Scientist: The target is a DUF4258 domain-containing protein, with this sequence: MRNEKITYRLHSVKRMFERKISAEEVRYVLETGEAIEEYPDDTPYPSRLILGCYKGRIIHIVAANNRLDEEIIVITVYEPDPSEWDQECKKRIR

The starting nanobody, numbered sequentially along its chain, is: QVQLVESGGGLVQAGGSLRLSCTASGYPVNILLMAWYRQAPGKERELVAAILESGGTRYADSVKGRFTISRDNTKNTVSLQMDSLKPEDTAVYYCNAFLEDKERGTATEFWGQGTQVTVSS

Predicted complex (target, then binder):
């Protein structure tokens, strides 16, 4: 069972509204998704790019993990652009 | 500690109206995005209406023209005026909000406990 609280950078909330991505979709991806890139140098906390699929919708989330406060910080949320990502949306296209 | 409290639900005959309110309490907060969701028995929870701090609104197609989301001047209360109610609108209605912590530059999601709306034919 997941005990971490989820917080959102303000721009990610606005993007979710604009792109019609719900908090339910975000929670599902955070709980079930696959980390496909790591950003250990991100500040104030290291972050990861997480890939998930909710009812056929492929979603990428960049999230940081504040382990001290048991918090996951949603930095950005988007549907991957197929011109920038491979067919599985796991690797960037040059 | 922040709480979202819904009020205004109840039983109404088809064609009638109800006004739901959702108030954020606990300490001074800024509501970045507030929404109403509903869930009928055996169905998935669905978005009904949403309003941004900037005033932008969004409605489910099934309620456009009948429901109106609005916010109080205090920004701590958001209301859903539901007119021309139909039996299909029967559901538990949940308030959902993203409440901003300006010092951190982040928001946290909160849910209310739900309020029952029942529309009899």
């Amino acid at each position: 069972m997941r005990n971490e609280k989820i917080t959102y950078r303000l721009h990610s909330v606005k993007r979710m509204f604009e792109r019609k991505i719900s908090a339910e979709e975000v929670r599902y991806v955070l709980e079930t998704g696959e980390a496909i890139e790591e950003y250990p140098d991100d500040t104030p906390y290291p972050s990861r790019l997480i890939l998930g699929c909710y009812k056929g919708r492929i979603i990428h989330i960049v999230a940081a993990n504040n382990r001290l406060d048991e918090e996951i910080i949603v930095i950005t949320v988007y549907e991957p652009d197929p011109s920038e990502w491979d067919q599985e949306c796991k690797k960037r296209i040059r | 500690q922040v709480q979202l409290v819904e009020s205004g639900g109840g039983l109404v005959q088809a064609g009638g109206s109800l006004r739901l309110s959702c108030t954020a309490s606990g300490y001074p907060v800024n509501i970045l995005l507030m929404a109403w969701y509903r869930q009928a028995p055996g169905k998935e929870r669905e978005l009904v209406a949403a309003i941004l701090e900037s005033g932008g609104t969004r409605y489910a197609d099934s309620v456009k023209g009948r429901f109106t989301i609005s916010r109080d001047n205090t920004k701590n209360t958001v209301s859903l005026q539901m007119d021309s109610l139909k039996p299909e609108d029967t559901a538990v209605y949940y308030c959902n909000a993203f409440l901003e912590d300006k010092e951190r530059g982040t928001a946290t999601e909160f849910w209310g406990q739900g309020t029952q709306v029942t529309v009899s034919s």

Colleague: Nothing here is measured in a lab, so every structure and outcome is a computed prediction.

Scientist: What happens with Ala50Phe in the binder's CDR2, together with Arg104Thr and Glu109Ser in CDR3?

Colleague: The variant gives a large predicted loss. The substitutions remove salt bridges from Arg104 to target Glu71 and from Glu109 to target Arg27. Phe50 touches target Phe17 as alanine does, but binder Arg58 loses its hydrogen bond to that residue's backbone. Lost charge pairing and crowding could both contribute.

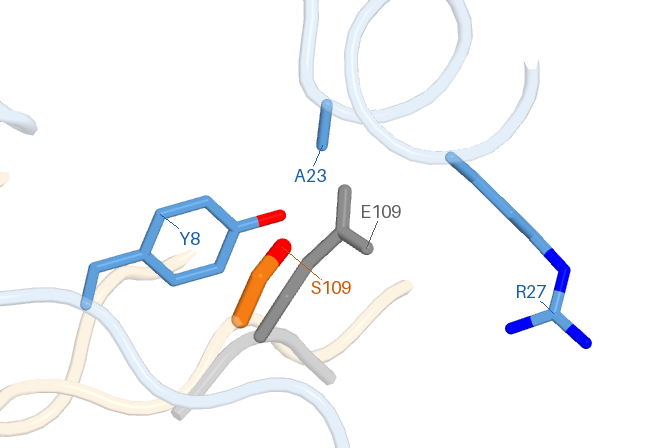
Glu109Ser near target Tyr8, Ala23 and Arg27, with the old side chain gray, the new one orange and target residues blue. Throughout, dashed lines are the polar contacts of just the one model drawn; a bond that most other predictions lack is treated as absent in the text.

Scientist: What about Leu33Pro in CDR1 with Arg58Glu in CDR2?

Colleague: Predicted binding is sharply reduced. Pro33 keeps leucine's contact with target Val13 but not with Phe17, and neighboring Leu32 loses its hydrophobic contacts. Glu58 trades the hydrogen bond for a salt bridge with target Lys20. Proline may distort CDR1, though either substitution could be responsible.

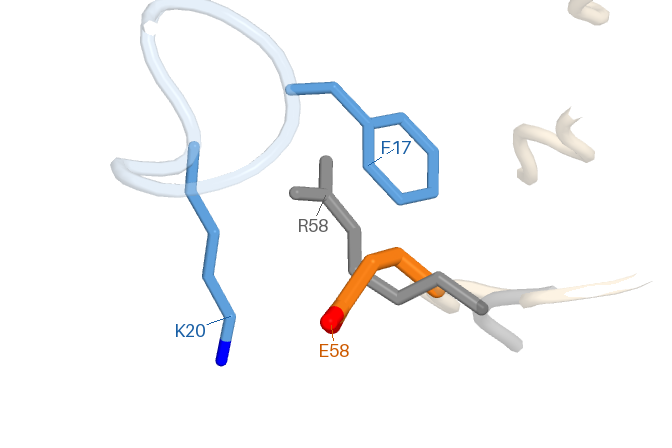
Arg58Glu beside target Phe17 and Lys20.

Scientist: And Leu32Ile in CDR1 with Arg58Met?

Colleague: Predicted affinity is lower. Ile32 retains target Val13 but lets go of Leu10. Met58 lies against target Phe17 and Lys20 as arginine does, without its charge or hydrogen bond. New polar contacts elsewhere apparently do not compensate.

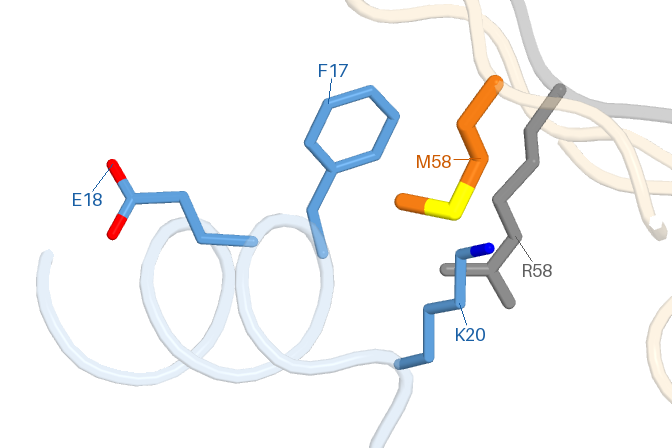
Arg58Met with target Phe17, Glu18 and Lys20.

Scientist: How does Gly105Ser in CDR3 fare?

Colleague: Predicted binding is essentially unchanged. Both glycine and serine only graze target Tyr8, Arg9 and Leu10, so a small side chain seems to fit without adding anything. The starting sequence remains the best design so far.

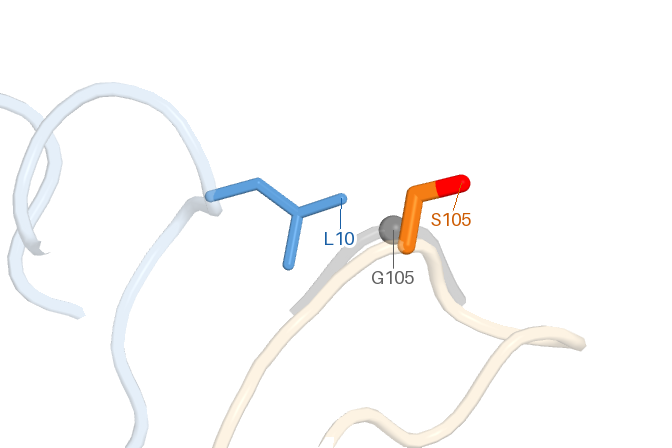
Gly105Ser next to target Leu10.

Scientist: What does Ala50Tyr do alone?

Colleague: It is predicted to destabilize the complex. Tyr50 still meets target Phe17, but binder Arg58 loses both its packing and its hydrogen bond there, and Leu33 loses target Val13. I infer that a large ring displaces its neighbors, which also fits the Ala50Phe variant.

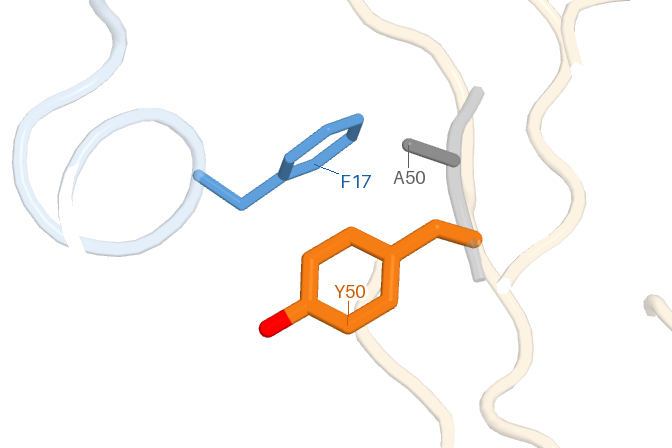
Ala50Tyr against target Phe17.

Scientist: And Arg58Phe by itself?

Colleague: That is a predicted loss. Arginine both rests against target Phe17 and donates a hydrogen bond to its backbone, whereas phenylalanine keeps only the contact with Lys20. A rigid, uncharged ring seems a poor replacement for the long, flexible side chain.

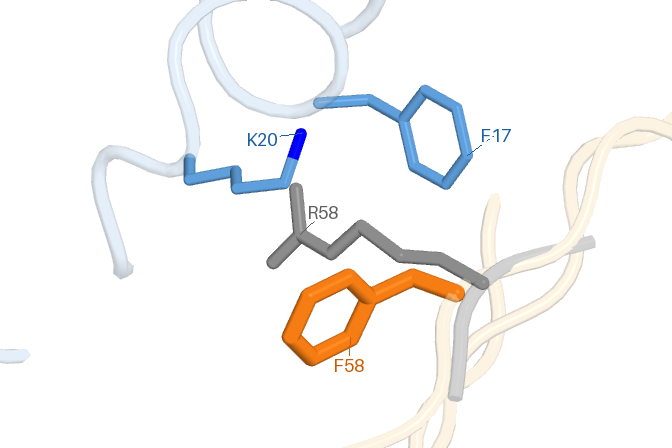
Arg58Phe near target Phe17 and Lys20.

Scientist: Suppose Ala50Leu is paired with Phe98Thr in CDR3.

Colleague: Predicted affinity is far lower. The variant cannot be placed reliably on the target, so its contacts are unknown. Ala50 normally touches target Phe17, and Phe98 covers Tyr8 and Val13. Crowding the first spot and underfilling the second are plausible causes.

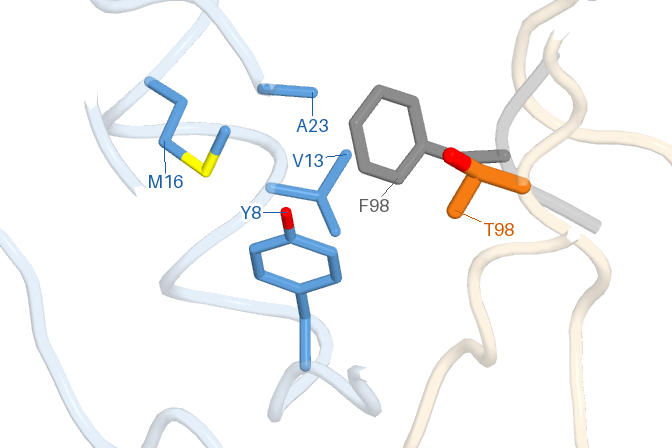
Phe98Thr with target Tyr8, Val13, Met16 and Ala23.

Scientist: What about Leu52Trp and Thr57Phe in CDR2, plus Arg104Ser?

Colleague: Predicted binding is reduced. Trp52 extends leucine's contact with target Phe17 to Val13 and Lys14, but binder Ala50 loses Phe17 and Leu32 loses Val13. Position 57 remains peripheral, and Ser104 gives up the salt bridge to target Glu71. Tryptophan's wider reach may come at its neighbors' expense.

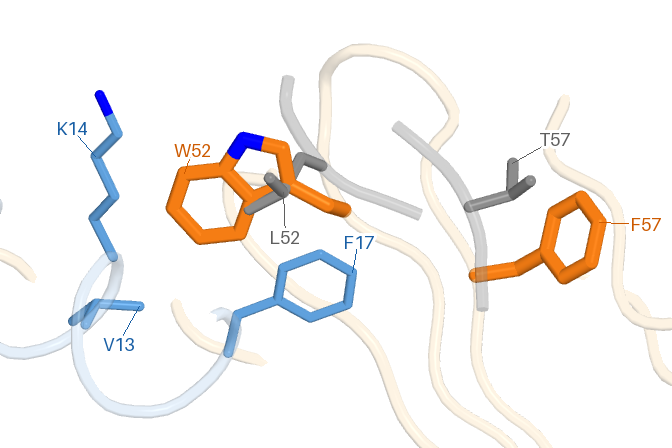
Leu52Trp and Thr57Phe near target Val13, Lys14 and Phe17.

Scientist: How do Gly56Ser and Thr57Ile, both in CDR2, turn out?

Colleague: They are predicted to stabilize the complex, and this becomes the best design so far. Ser56 sits against target Phe17, which glycine hardly reaches, while Ile57 stays as marginal as threonine. The added contact points to serine, although the pair is not separated.

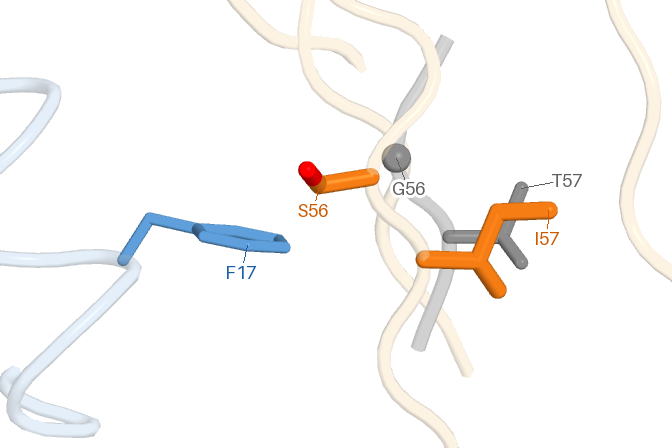
Gly56Ser and Thr57Ile beside target Phe17.

Scientist: On that background, what do Arg58Phe and Arg104Tyr do?

Colleague: Predicted affinity drops. Phe58 touches target Phe17 and Lys20 but cannot make arginine's hydrogen bond, and Tyr104 has no lasting contact to replace the Glu71 salt bridge. Removing the like charges near target Lys20 and Lys5 does not appear to make up for this.

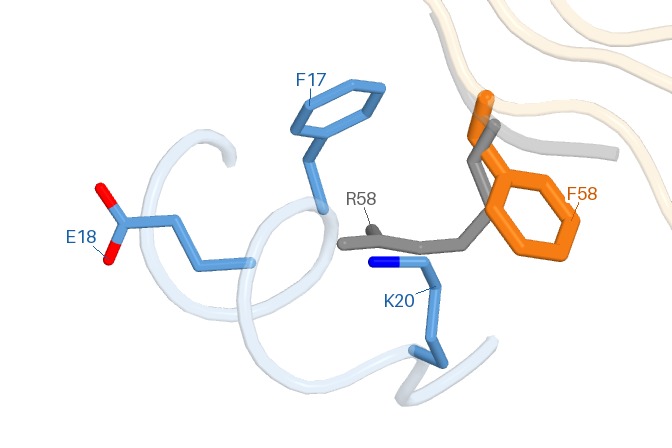
Arg58Phe with target Phe17, Glu18 and Lys20.

Scientist: What about Asn30Ser in CDR1, with Glu53Ser and Ile57Thr in CDR2?

Colleague: There is no real change in predicted binding. Positions 30 and 53 make no persistent target contact before or after, and 57 still only brushes target Phe17. Restoring threonine at no apparent cost supports Ser56 as the source of the earlier predicted gain.

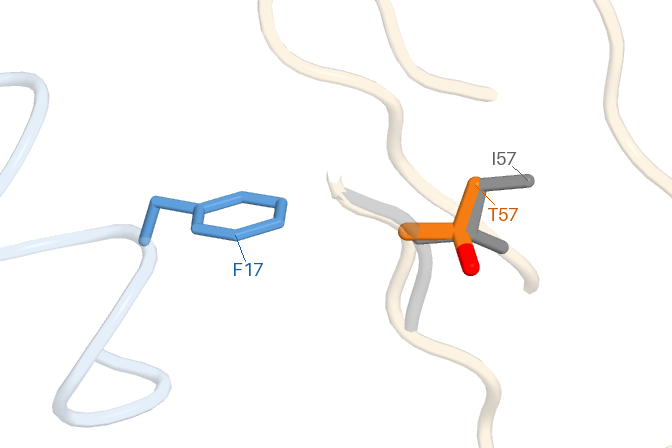
Ile57Thr near target Phe17.

Scientist: And Arg58Lys with Arg104His and Thr106Arg in CDR3?

Colleague: Predicted affinity holds about level. His104 loses the salt bridge to target Glu71, but Arg106 takes it over, keeping threonine's contact with Tyr8 and adding Thr7 and Ile73. This suggests that the positive charge can come from either position. Lys58 touches target Phe17, Glu18 and Lys20 without the hydrogen bond, so length and charge may matter more there than that bond.

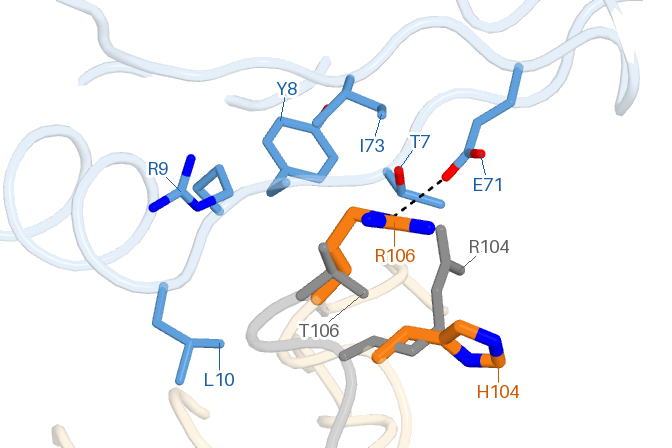
Thr106Arg and Arg104His with target Thr7, Tyr8, Arg9, Leu10, Glu71 and Ile73.

Scientist: What comes of Glu53Asp, Phe98Tyr and Gly105Asp together?

Colleague: They give a predicted gain, and all three join the best design so far. Asp105 contacts target Leu10 and forms a backbone-to-backbone hydrogen bond with it, where glycine is only loosely engaged. Tyr98 keeps target Tyr8 and Val13 but loses Met16, and position 53 stays out of contact. In the binder's framework, Tyr37 gains a hydrogen bond to the backbone of target Ala23, and Glu44 gains one to Tyr54. The extra polar contacts may explain the result, but no single substitution can be credited.

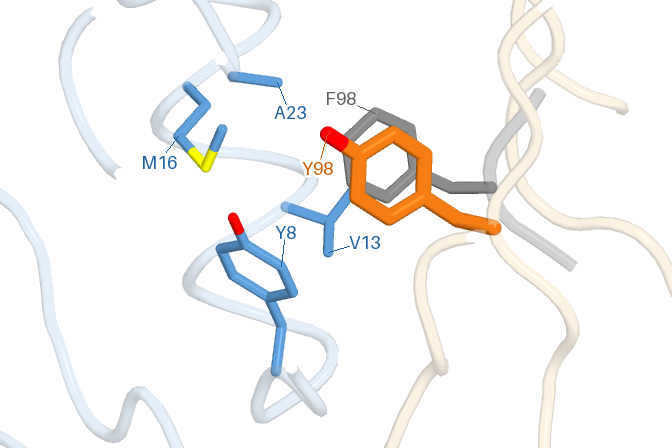
Phe98Tyr among target Tyr8, Val13, Met16 and Ala23.

Scientist: How does Ala50Thr compare with that design?

Colleague: It is neutral for predicted binding and is not kept. Threonine touches target Phe17 just as alanine does. Unlike tyrosine, it costs its neighbors no contacts, consistent with a space that accepts small side chains.

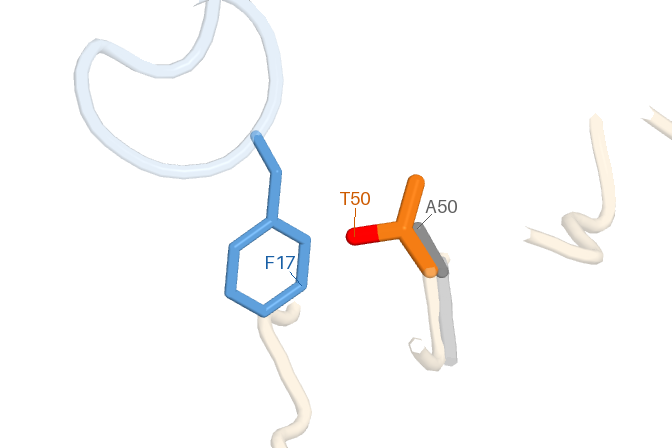
Ala50Thr against target Phe17.

Scientist: And Ser56Pro with Arg104Asn?

Colleague: The pair is predicted to destabilize the complex severely. Asn104 only skims target Arg9, leaving Glu71 without its salt bridge, and binder Tyr37 and Arg45 lose packing against target Ala23 and Glu24. Pro56 retains the Phe17 contact but might strain CDR2, so the lost charge may not be the whole explanation.

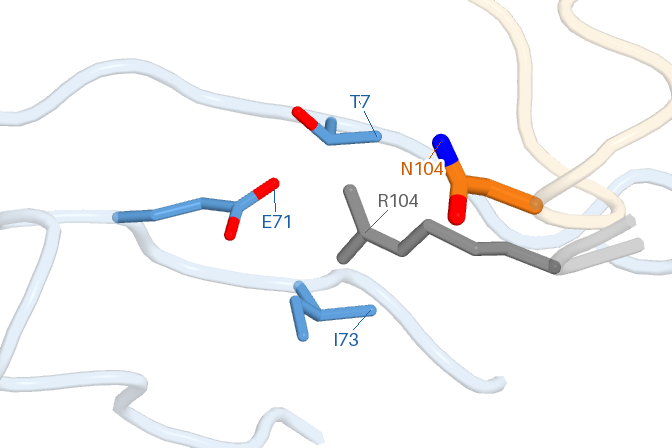
Arg104Asn with target Thr7, Glu71 and Ile73.

Scientist: What does Tyr98Lys do?

Colleague: Predicted affinity is about the same, and tyrosine stays. Lysine contacts the same target residues, Tyr8 and Val13, presumably through its hydrocarbon stem. Binder Leu33 loses Val13, while Thr108 and Glu109 gain contacts with target Lys5 and Tyr8. An aromatic ring appears dispensable if the side chain reaches far enough.

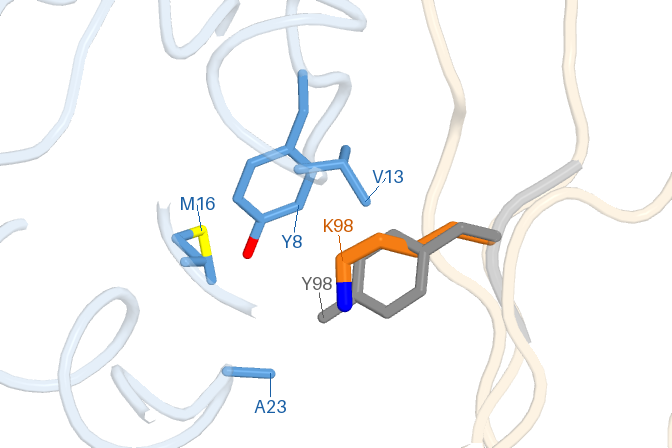
Tyr98Lys near target Tyr8, Val13, Met16 and Ala23.

Scientist: What about Leu32Ser in CDR1?

Colleague: Predicted binding is improved, making this the best design so far. Leucine rests against target Val13, whereas serine scarcely reaches Val13 or Leu10. Binder Tyr37 and Thr108 gain contacts with target Glu24 and Lys5, while Asp105 loses its packing with Leu10 and Glu109 loses a hydrogen bond to Tyr8. The contacts do not clearly explain the result, though a smaller residue may let the binder settle differently.

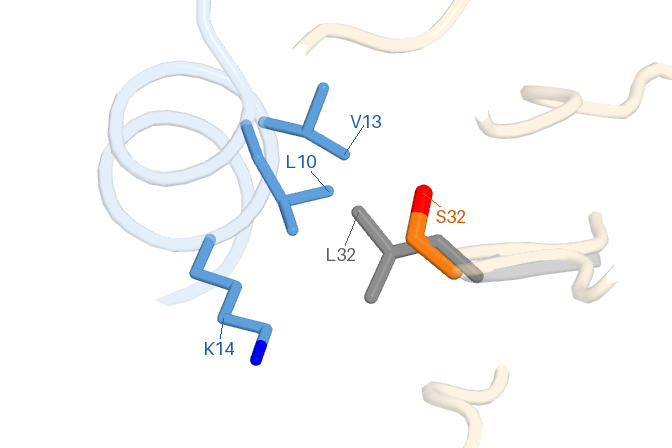
Leu32Ser near target Leu10, Val13 and Lys14.

Scientist: And Arg58Asn with Tyr98Phe and Ala107Thr in CDR3?

Colleague: The result is a large predicted loss. Asn58 keeps target Phe17 and Lys20 and makes the Phe17 backbone hydrogen bond, which Arg58 lacks in the best design so far. Phe98 matches tyrosine's contacts. Thr107 preserves alanine's backbone hydrogen bond with target Tyr8 and adds packing against Tyr8 and Val13. Apart from binder Lys64 nearing the like-charged target Lys20, little in the contacts accounts for the drop. Shortening and neutralizing 58 or crowding 107 are possibilities.

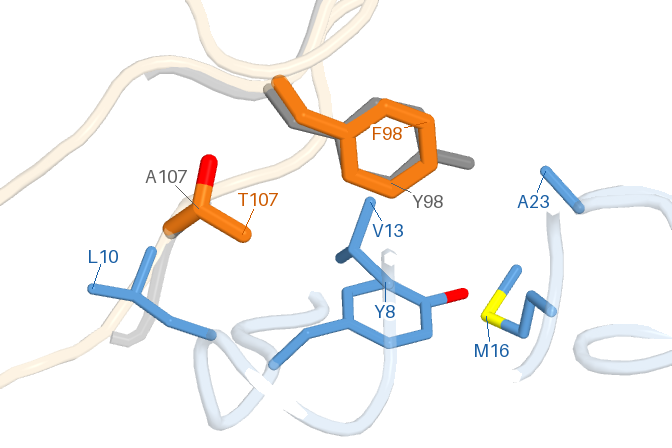
Ala107Thr and Tyr98Phe with target Tyr8, Leu10, Val13, Met16 and Ala23.

Scientist: Which design is best overall?

Colleague: The one carrying Leu32Ser, Glu53Asp, Gly56Ser, Thr57Ile, Phe98Tyr and Gly105Asp. Its predicted binding is far better than the starting nanobody's, and its interface is modelled with confidence. Its sequence is: QVQLVESGGGLVQAGGSLRLSCTASGYPVNISLMAWYRQAPGKERELVAAILDSGSIRYADSVKGRFTISRDNTKNTVSLQMDSLKPEDTAVYYCNAYLEDKERDTATEFWGQGTQVTVSS

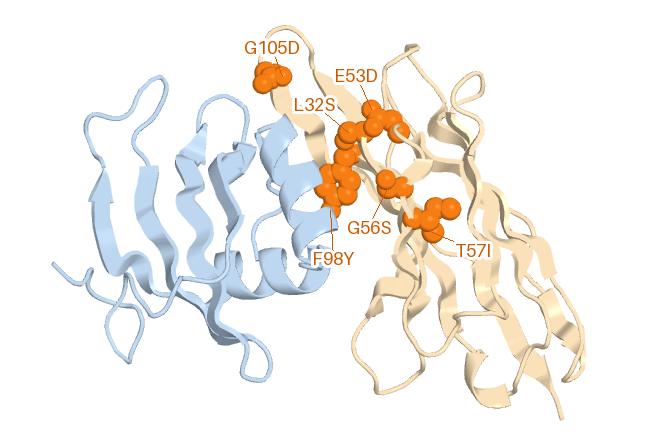
The whole final complex, with the target pale blue, the binder pale orange and side chains that differ from the start as orange spheres.

Scientist: So what does this target want from a binder?

Colleague: The predictions favor surrounding the target's helical Phe17 with binder Leu33, Leu52, a small residue at 50, serine at 56 and a long, positive side chain at 58. Position 98 suits a side chain long enough to reach target Tyr8 and Val13, while at 32 serine is preferred to leucine.

CDR3 follows the target's strand, with backbone hydrogen bonds from binder Ala107 to Tyr8, Glu109 to Ile6 and Asp105 to the adjoining Leu10. Asp105 also pairs with target Arg9, and target Glu71 appears to want an arginine, from 104 or 106. The framework contributes too, with Tyr37 bonding to target Ala23, Glu44 to Tyr54 and Lys55, and Arg45 to Glu24, although those binder positions are not varied.

The predictions argue against bulk at 50, losing the positive charge at 58 and leaving target Glu71 unpaired. Prolines at 33 and 56 are also suspect, though each appears only alongside another substitution.